Target, a DUF6285 domain-containing protein from Gammaproteobacteria: MYSAPPHAQEMISALSRFIRNDVIPQLQPYQQFQSKVAINLLEILRREFHSRGEISERQRQRLQRILDSEVDDLAQLNSQLLDKLRGGDVTCTDMLVKRHIQQSLEENLSISNPRWLEPY

Starting minibinder: GSLLEKAAEKYAQRNVELIILLEIDSDDFKEIADFFEKRLDKFIKKAKKSGDKEAAEFYKKKRKAFKEARKNGDNEKAAKIYAIFIVII

Modelled complex:
């Protein structure tokens, strides 16, 4: 993942606060809901800039190990794992595969919605 | 949906692919799906408490669709609903 400009996260935070504090109170309920979706997308983008590069590298390294592959493209690695699982060449009871799937779900949640990781 | 909801759906595709990987191991998928339903109930309660009727209605529709997809054994549809909800809330 390409690194964001130094102030991108600050600008995204300022936009989120403006929408939440100054815009949403002025809107009808439908527009309030849509604006909250916009804030969520901005926060996802902020976390992408902050964390995606490191997360993708960890996911790539785990998949390369599991698949014994030198492929660098994470999307191709994910497709290869799925094909092998569907074809029976690799099984989900393999502890490396199971651990990788669980770690990847948590890593992706940390970007898409970290509140989902909070204790129940 | 709106253009913002469509953007959220497009972003959610990465989570859908990973959740589909879990459909091959039904025990792990069931655990994640059960956890998701419990979290949906929490978000519905929170939206009702805050008076956010649009959010509460949206969450209830997603809960109903998710439960129906599970009942029908449609794990891909359930995974899509999960992934989209995660991005929108």
């Amino acid at each position: 993942m390409y690194s964001a400009p130094p102030h991108a996260q600050e600008m995204i935070s300022a936009l989120s606060r403006f929408i939440r504090n100054d815009v949403i109170p002025q809107l009808q309920p439908y527009q309030q809901f849509q604006s909250k979706v916009a804030i969520n997308l901005l926060e996802i983008l902020r976390r992408e800039f902050h964390s995606r590069g490191e997360i993708s590298e960890r996911q790539r390294q785990r998949l390369q190990r599991i698949l014994d592959s030198e492929v660098d493209d994470l999307a191709q690695l994910n497709s290869q794992l799925l094909d092998k699982l569907r074809g029976g060449d690799v099984t989900c009871t393999d502890m490396l595969v199971k651990r990788h799937i669980q770690q990847s779900l948590e890593e992706n949640l940390s970007i898409s919605n970290p509140r989902w990781l909070e204790p129940y | 949906g709106s253009l913002l909801e469509k953007a959220a759906e497009k972003y959610a595709q990465r989570n859908v692919e990973l959740i589909i990987l879990l459909e091959i191991d039904s025990d792990d998928f069931k655990e994640i799906a059960d956890f998701f339903e419990k979290r949906l109930d929490k978000f519905i309660k929170k939206a009702k408490k805050s008076g956010d009727k649009e959010a509460a209605e949206f969450y209830k529709k997603k809960r109903k669709a998710f439960k129906e997809a599970r009942k029908n054994g449609d794990n891909e549809k359930a995974a899509k609903i999960y992934a989209i909800f995660i991005v929108i809330i």

All structures and binding outcomes here are computed predictions, not measurements.

## Round 1

L4F+E5R gives a predicted loss in affinity against the starting design. In helix 1, F4 keeps the leucine's packing on target A38 and L41 but trades Q34 for V37. E5 hydrogen-bonds to target Q34, whereas R5 only grazes V37. Losing hold of Q34 is a plausible cost, though neither substitution is tested alone.

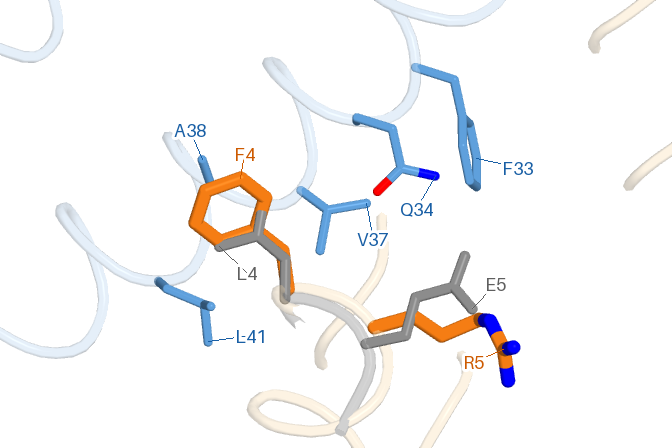
L4F+E5R near target Q34, V37, A38 and L41, with old side chains gray, new ones orange and target residues blue. Dashes in these pictures mark polar contacts in a single prediction; the text counts only contacts that most of the models share.

## Round 2

If the binder takes on Y11D+E54R+I88D, its engagement is predicted to be severely impaired. The complex cannot be modelled reliably, so only the old contacts offer clues. Y11 lies on target I44 and hydrogen-bonds to E48, where an aspartate would probably be repelled. E54 rests on target P29, Y30 and F33, and I88 makes a backbone hydrogen bond to target N40. Any of the substitutions could be responsible.

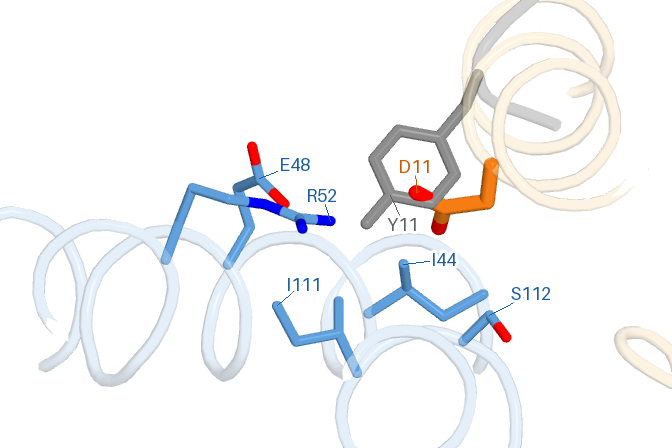
Y11D beside target I44, E48 and R52.

## Round 3

F35K+R39K+E54P is predicted to make the binder bind better, and this becomes the running best. Position 35 stays marginal. K39 packs on target W116 as the arginine does, but its hydrogen bond moves from the backbone of R115 to that of W116. P54 keeps the contacts with target P29, Y30 and F33. An uncharged ring may suit that aromatic patch better than glutamate, and proline often fits near the start of a helix, but the credit belongs to the set.

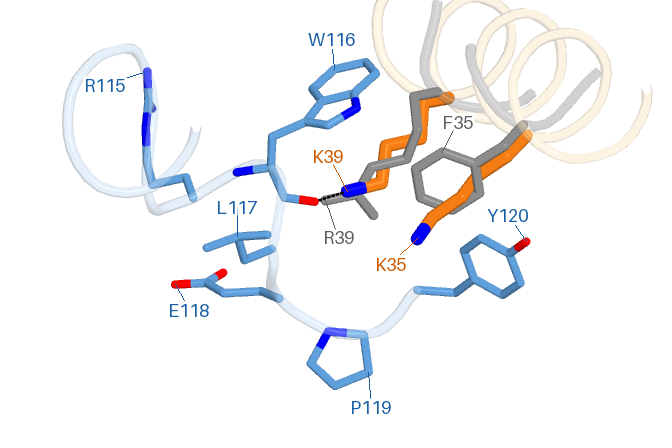
R39K and F35K near target R115, W116 and Y120.

## Round 4

Y11L+K35E+V87Y brings a large predicted loss in affinity against the running best. L11 gives up the tyrosine's contacts with target I44 and E48, and E35 has no stable partner. In helix 5, Y87 still packs on target I44 and also reaches S112. The missing E48 bond and possible crowding by the new ring are both suspects.

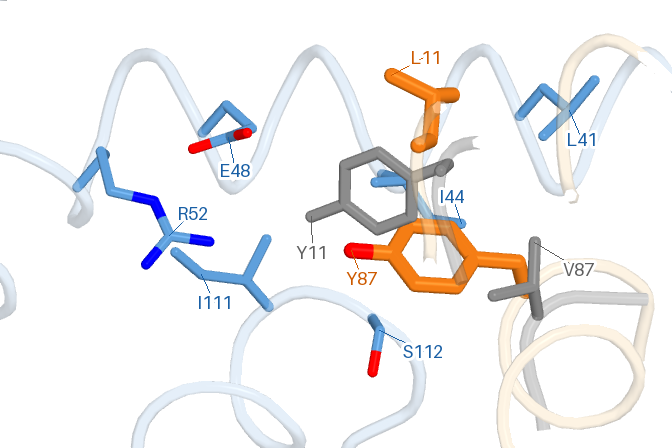
V87Y+Y11L around target L41, I44, E48 and S112.

## Round 5

With D52E+F85S+I89A, engagement will likely be preserved, so the running best stays. The longer E52 forms a salt bridge with target K36, while S85 largely lets go of target W116. At the binder's C-terminus, A89 loses the backbone bond to target N40 but keeps the bond to R115 and the packing on W116. Either the large side chains at 85 and 89 are dispensable, or gains elsewhere offset their removal.

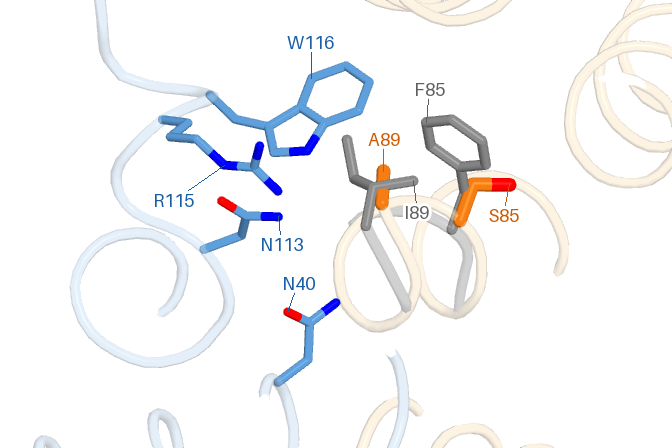
I89A and F85S near target N40, R115 and W116.

## Round 6

L21F+K35G is predicted to bind no differently from the running best. In helix 2, F21 keeps the leucine's packing on target L82 and L85 but loses I101, so extra hydrophobic bulk brings no evident benefit. G35 drops only a glancing contact with target Y120.

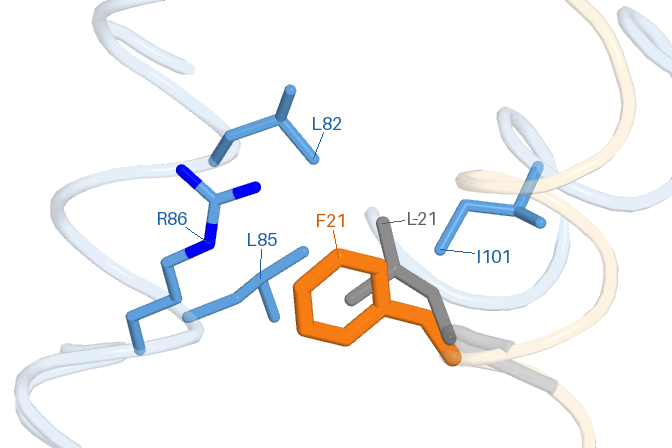
L21F beside target L82, L85 and I101.

## Round 7

L4M+L21I leaves predicted affinity about unchanged. M4 stays on target A38 and trades Q34 for V37. I21 keeps target I101 but loses L82 and L85, while binder I24 picks up target L85. Together with round 6, this suggests that position 21 accepts hydrophobic side chains of several shapes.

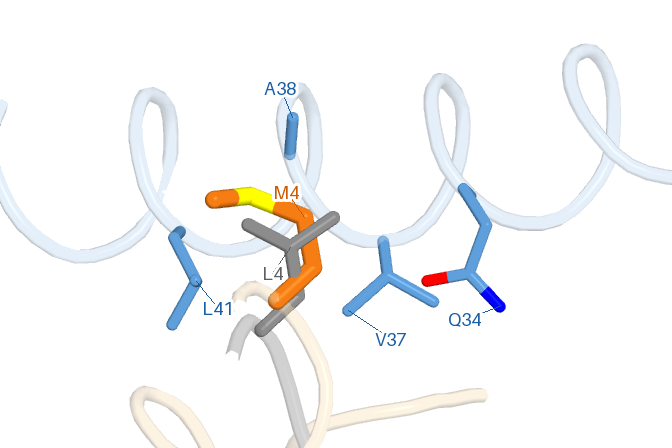
L4M near target Q34, V37 and A38.

## Round 8

If the binder takes on K39Y+P54T+F58M, its engagement will likely be preserved. Y39 packs on target W116 and Y120 and hydrogen-bonds to the backbone of E118, P119 and Y120. In helix 4, however, T54 loses target Y30 and F33, and binder A55 also leaves F33, although M58 stays on it. A gain at the target's tail may be cancelling a loss at the aromatic patch.

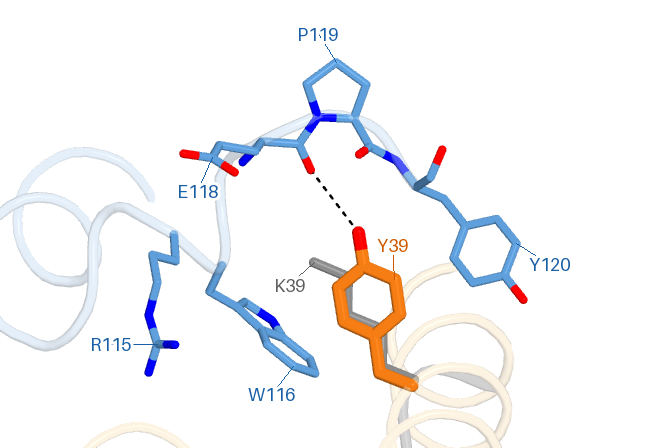
K39Y alongside target W116, E118, P119 and Y120.

## Round 9

D25F+I88T+I89Y is predicted to make the binder bind worse than the running best. F25 exchanges a salt bridge with target K98 for packing on C92. T88 keeps its backbone bond to target N40 but loses the isoleucine's hydrophobic contact with V37. Y89 also holds N40, yet loses target R115 and W116. Alanine keeps those last contacts in round 5, so tyrosine may be too large here.

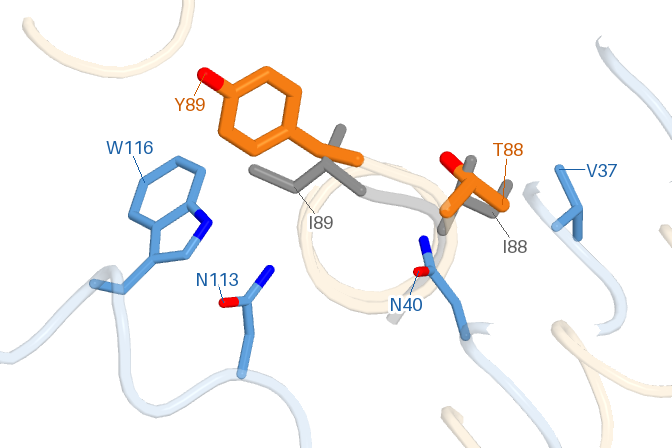
I89Y+I88T near target V37, N40 and W116.

## Round 10

L18Y+A55Q+Y82M gives a predicted loss in affinity. L18 sits against target I101, S104 and L105, whereas Y18 leaves the hydrophobic residues, keeps S104 and hydrogen-bonds to N78. Q55 still packs on target F33, and M82 loses the tyrosine's packing and hydrogen bond with target W116. The new polar contact apparently cannot make up for what is lost.

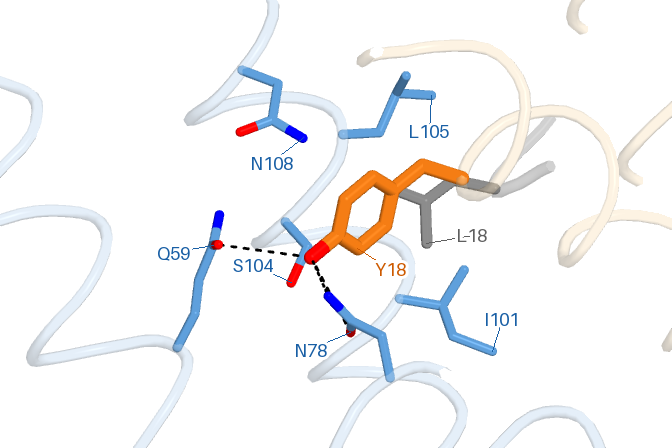
L18Y among target N78, I101, S104 and L105.

## Round 11

With L18M+K35S+V87F, engagement is predicted to be severely impaired. M18 only brushes target L105, giving up the leucine's packing, and S35 has no lasting contact. F87 packs on target L41 as well as I44. Both aromatic replacements of V87 thus add contact yet come with large predicted losses. That hints at a size limit, though each comes with the loss of another well-placed side chain.

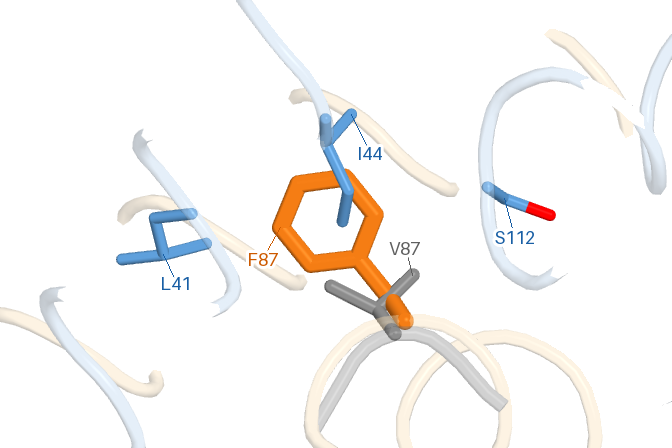
V87F beside target L41, I44 and S112.

## Round 12

Y11K+D52N+A55N is predicted to bind much as the running best does. K11 packs on target I44 and forms a salt bridge with E48, so its long chain and amine cover both of the tyrosine's jobs. This fits the poor predictions with aspartate and leucine, neither of which offers E48 a partner. N52 drops a faint contact with target K36, and N55 loosens on target F33.

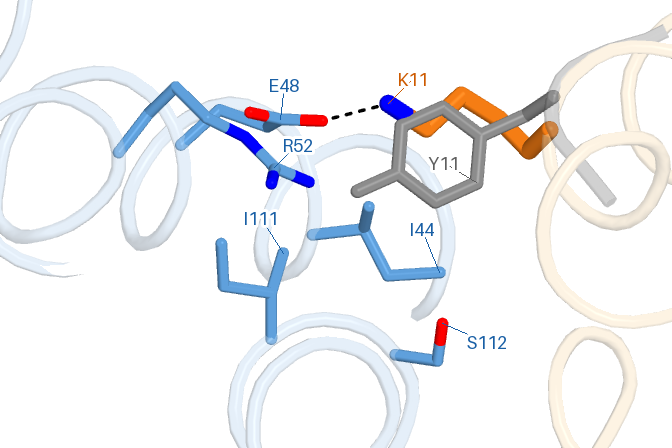
Y11K near target I44 and E48.

## Round 13

N15E+E17Q+F58Y produces essentially no change in predicted affinity. E15 rests on target N108 but lacks the asparagine's hydrogen bond to it and the packing on L105. Neutral Q17 loses the salt bridge with target R86, while Y58 stays on target F33. The lost polar contacts seem to contribute little in this arrangement.

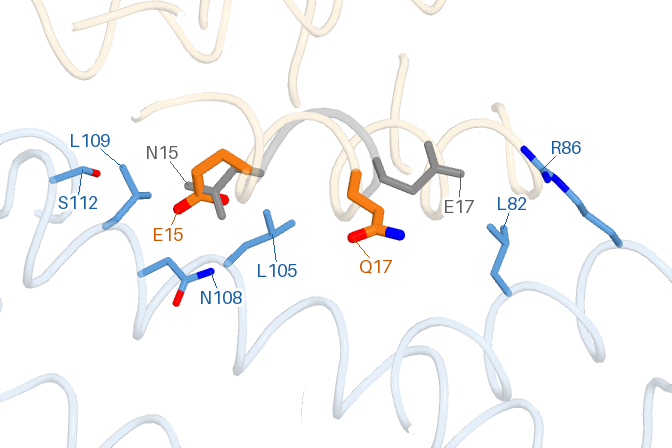
N15E+E17Q near target L82, R86, L105 and N108.

## Round 14

If the binder takes on I24V+D28A+F43H, its engagement will likely be enhanced, making this the running best. I24 has no steady partner, but the smaller V24 packs on target L85, V97 and K98. A28 drops a slight contact with target K98, and H43 touches target W116 more lightly than phenylalanine does. Elsewhere, binder S2 and E5 hydrogen-bond to target Q34, and the backbone of V87 to target N40. Helix 2 also appears to reseat, with E17 now facing target L105 and N108. The gain may come from this overall fit.

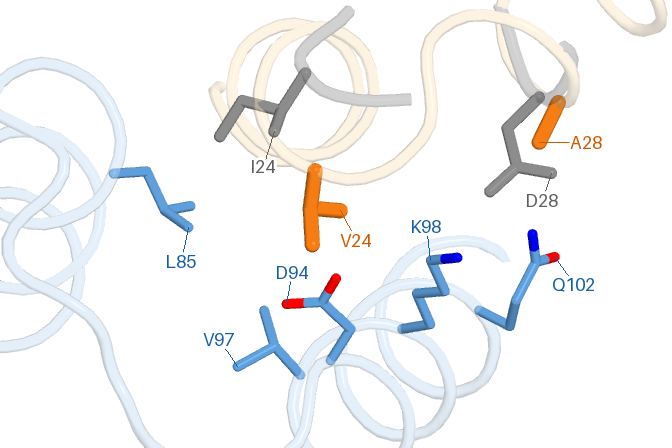
I24V and D28A near target L85, V97 and K98, with the old binder laid onto the new pose.

## Round 15

A12G+P54A is predicted to make the binder bind worse than the running best. A54 keeps target Y30 and F33 but loses P29, and binder E5 loses its bond to target Q34. Position 12 has no steady target contact either way, though glycine may destabilize helix 1. Since threonine at 54 is tolerated in round 8 with even less contact, the loss cannot simply be pinned on removing proline.

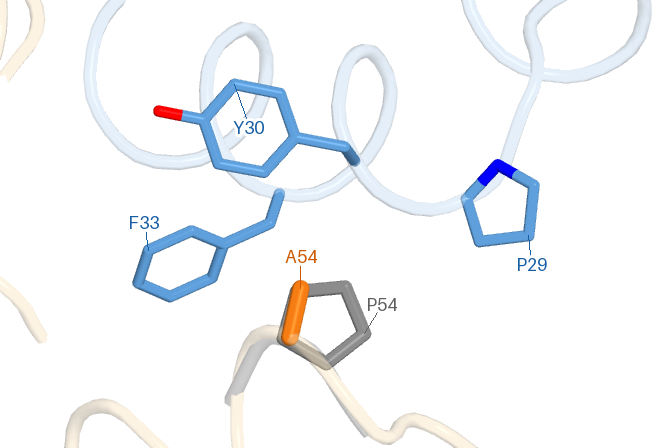
P54A beside target P29, Y30 and F33.

## Round 16

E17D+F85L gives a predicted gain in affinity and becomes the running best. D17 keeps the glutamate's contacts with target L105 and N108, adds packing on I101 and S104, and hydrogen-bonds to S104. The shorter side chain probably fits more closely against this target helix. Binder L85 leaves target W116 and binder Y82 loses its bond there, while H43 settles onto it. The contacts point to D17, but its effect is not isolated.

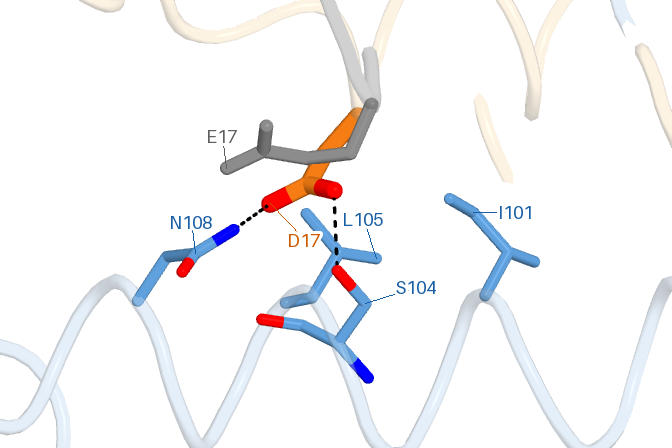
E17D against target I101, S104, L105 and N108.

## Round 17

With D41A+I86V, engagement will likely be preserved, so the running best stays. Position 41 has no steady contact before or after. Despite being smaller, V86 keeps the isoleucine's packing on target L109 and W116 and its backbone bond to N113, so either branched side chain seems sufficient.

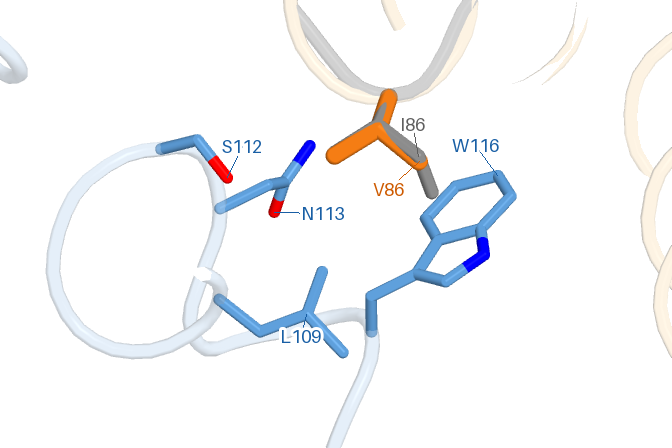
I86V near target L109, N113 and W116.

## Round 18

G1S+K42R is predicted to bind no differently from the running best. Neither residue at position 1 holds the target. R42 loses the lysine's packing on target Y120, which suggests that this contact is peripheral.

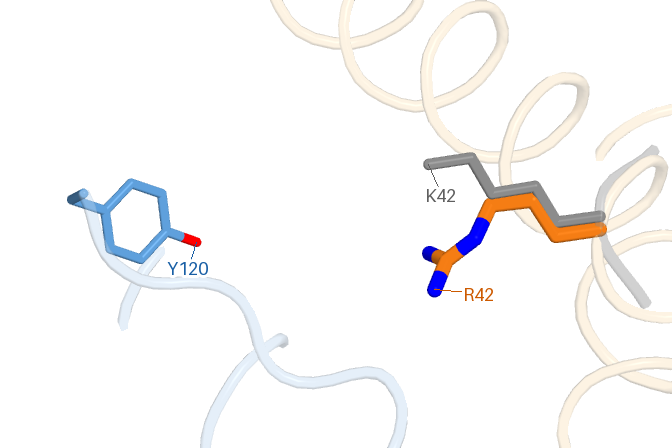
K42R near target Y120.

## The final design and what the predictions favor

The overall best is the round 16 design, carrying F35K+R39K+E54P, I24V+D28A+F43H and E17D+F85L. It is predicted to bind far better than the start, with a confidently modelled interface.

Final sequence: GSLLEKAAEKYAQRNVDLIILLEVDSDAFKEIADKFEKKLDKHIKKAKKSGDKPAAEFYKKKRKAFKEARKNGDNEKAAKIYAILIVII

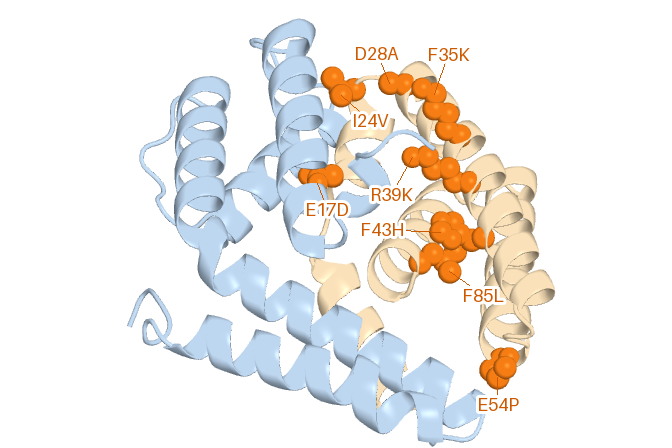
The final complex, with the target pale blue, the binder pale orange and side chains that differ from the start as orange spheres.

Since substitutions always come in groups, preferences at single positions are inferences. The predictions favor compact hydrophobic residues at binder positions 86 to 89, packing on target V37, I44, L109 and W116 while their backbone hydrogen-bonds to N40, N113 and R115. Position 11 needs a side chain that both covers target I44 and bonds to E48, such as tyrosine or lysine.

In helix 2, they favor a short hydrogen-bonding aspartate at 17 for target S104 and N108, hydrophobic residues at 20 and 21 for I101, and valine at 24 for V97 and K98. Binder K39, F36 and H43 cover target W116, while P54, A55 and F58 supply nonpolar surface for target F33. Polar side chains at 2 and 5 pair with target Q34.

The changes to avoid, each seen only in designs with weaker predicted binding, are aromatics at 87 or 89, aspartate or leucine at 11, polar residues at 88, and replacing L18 or D25.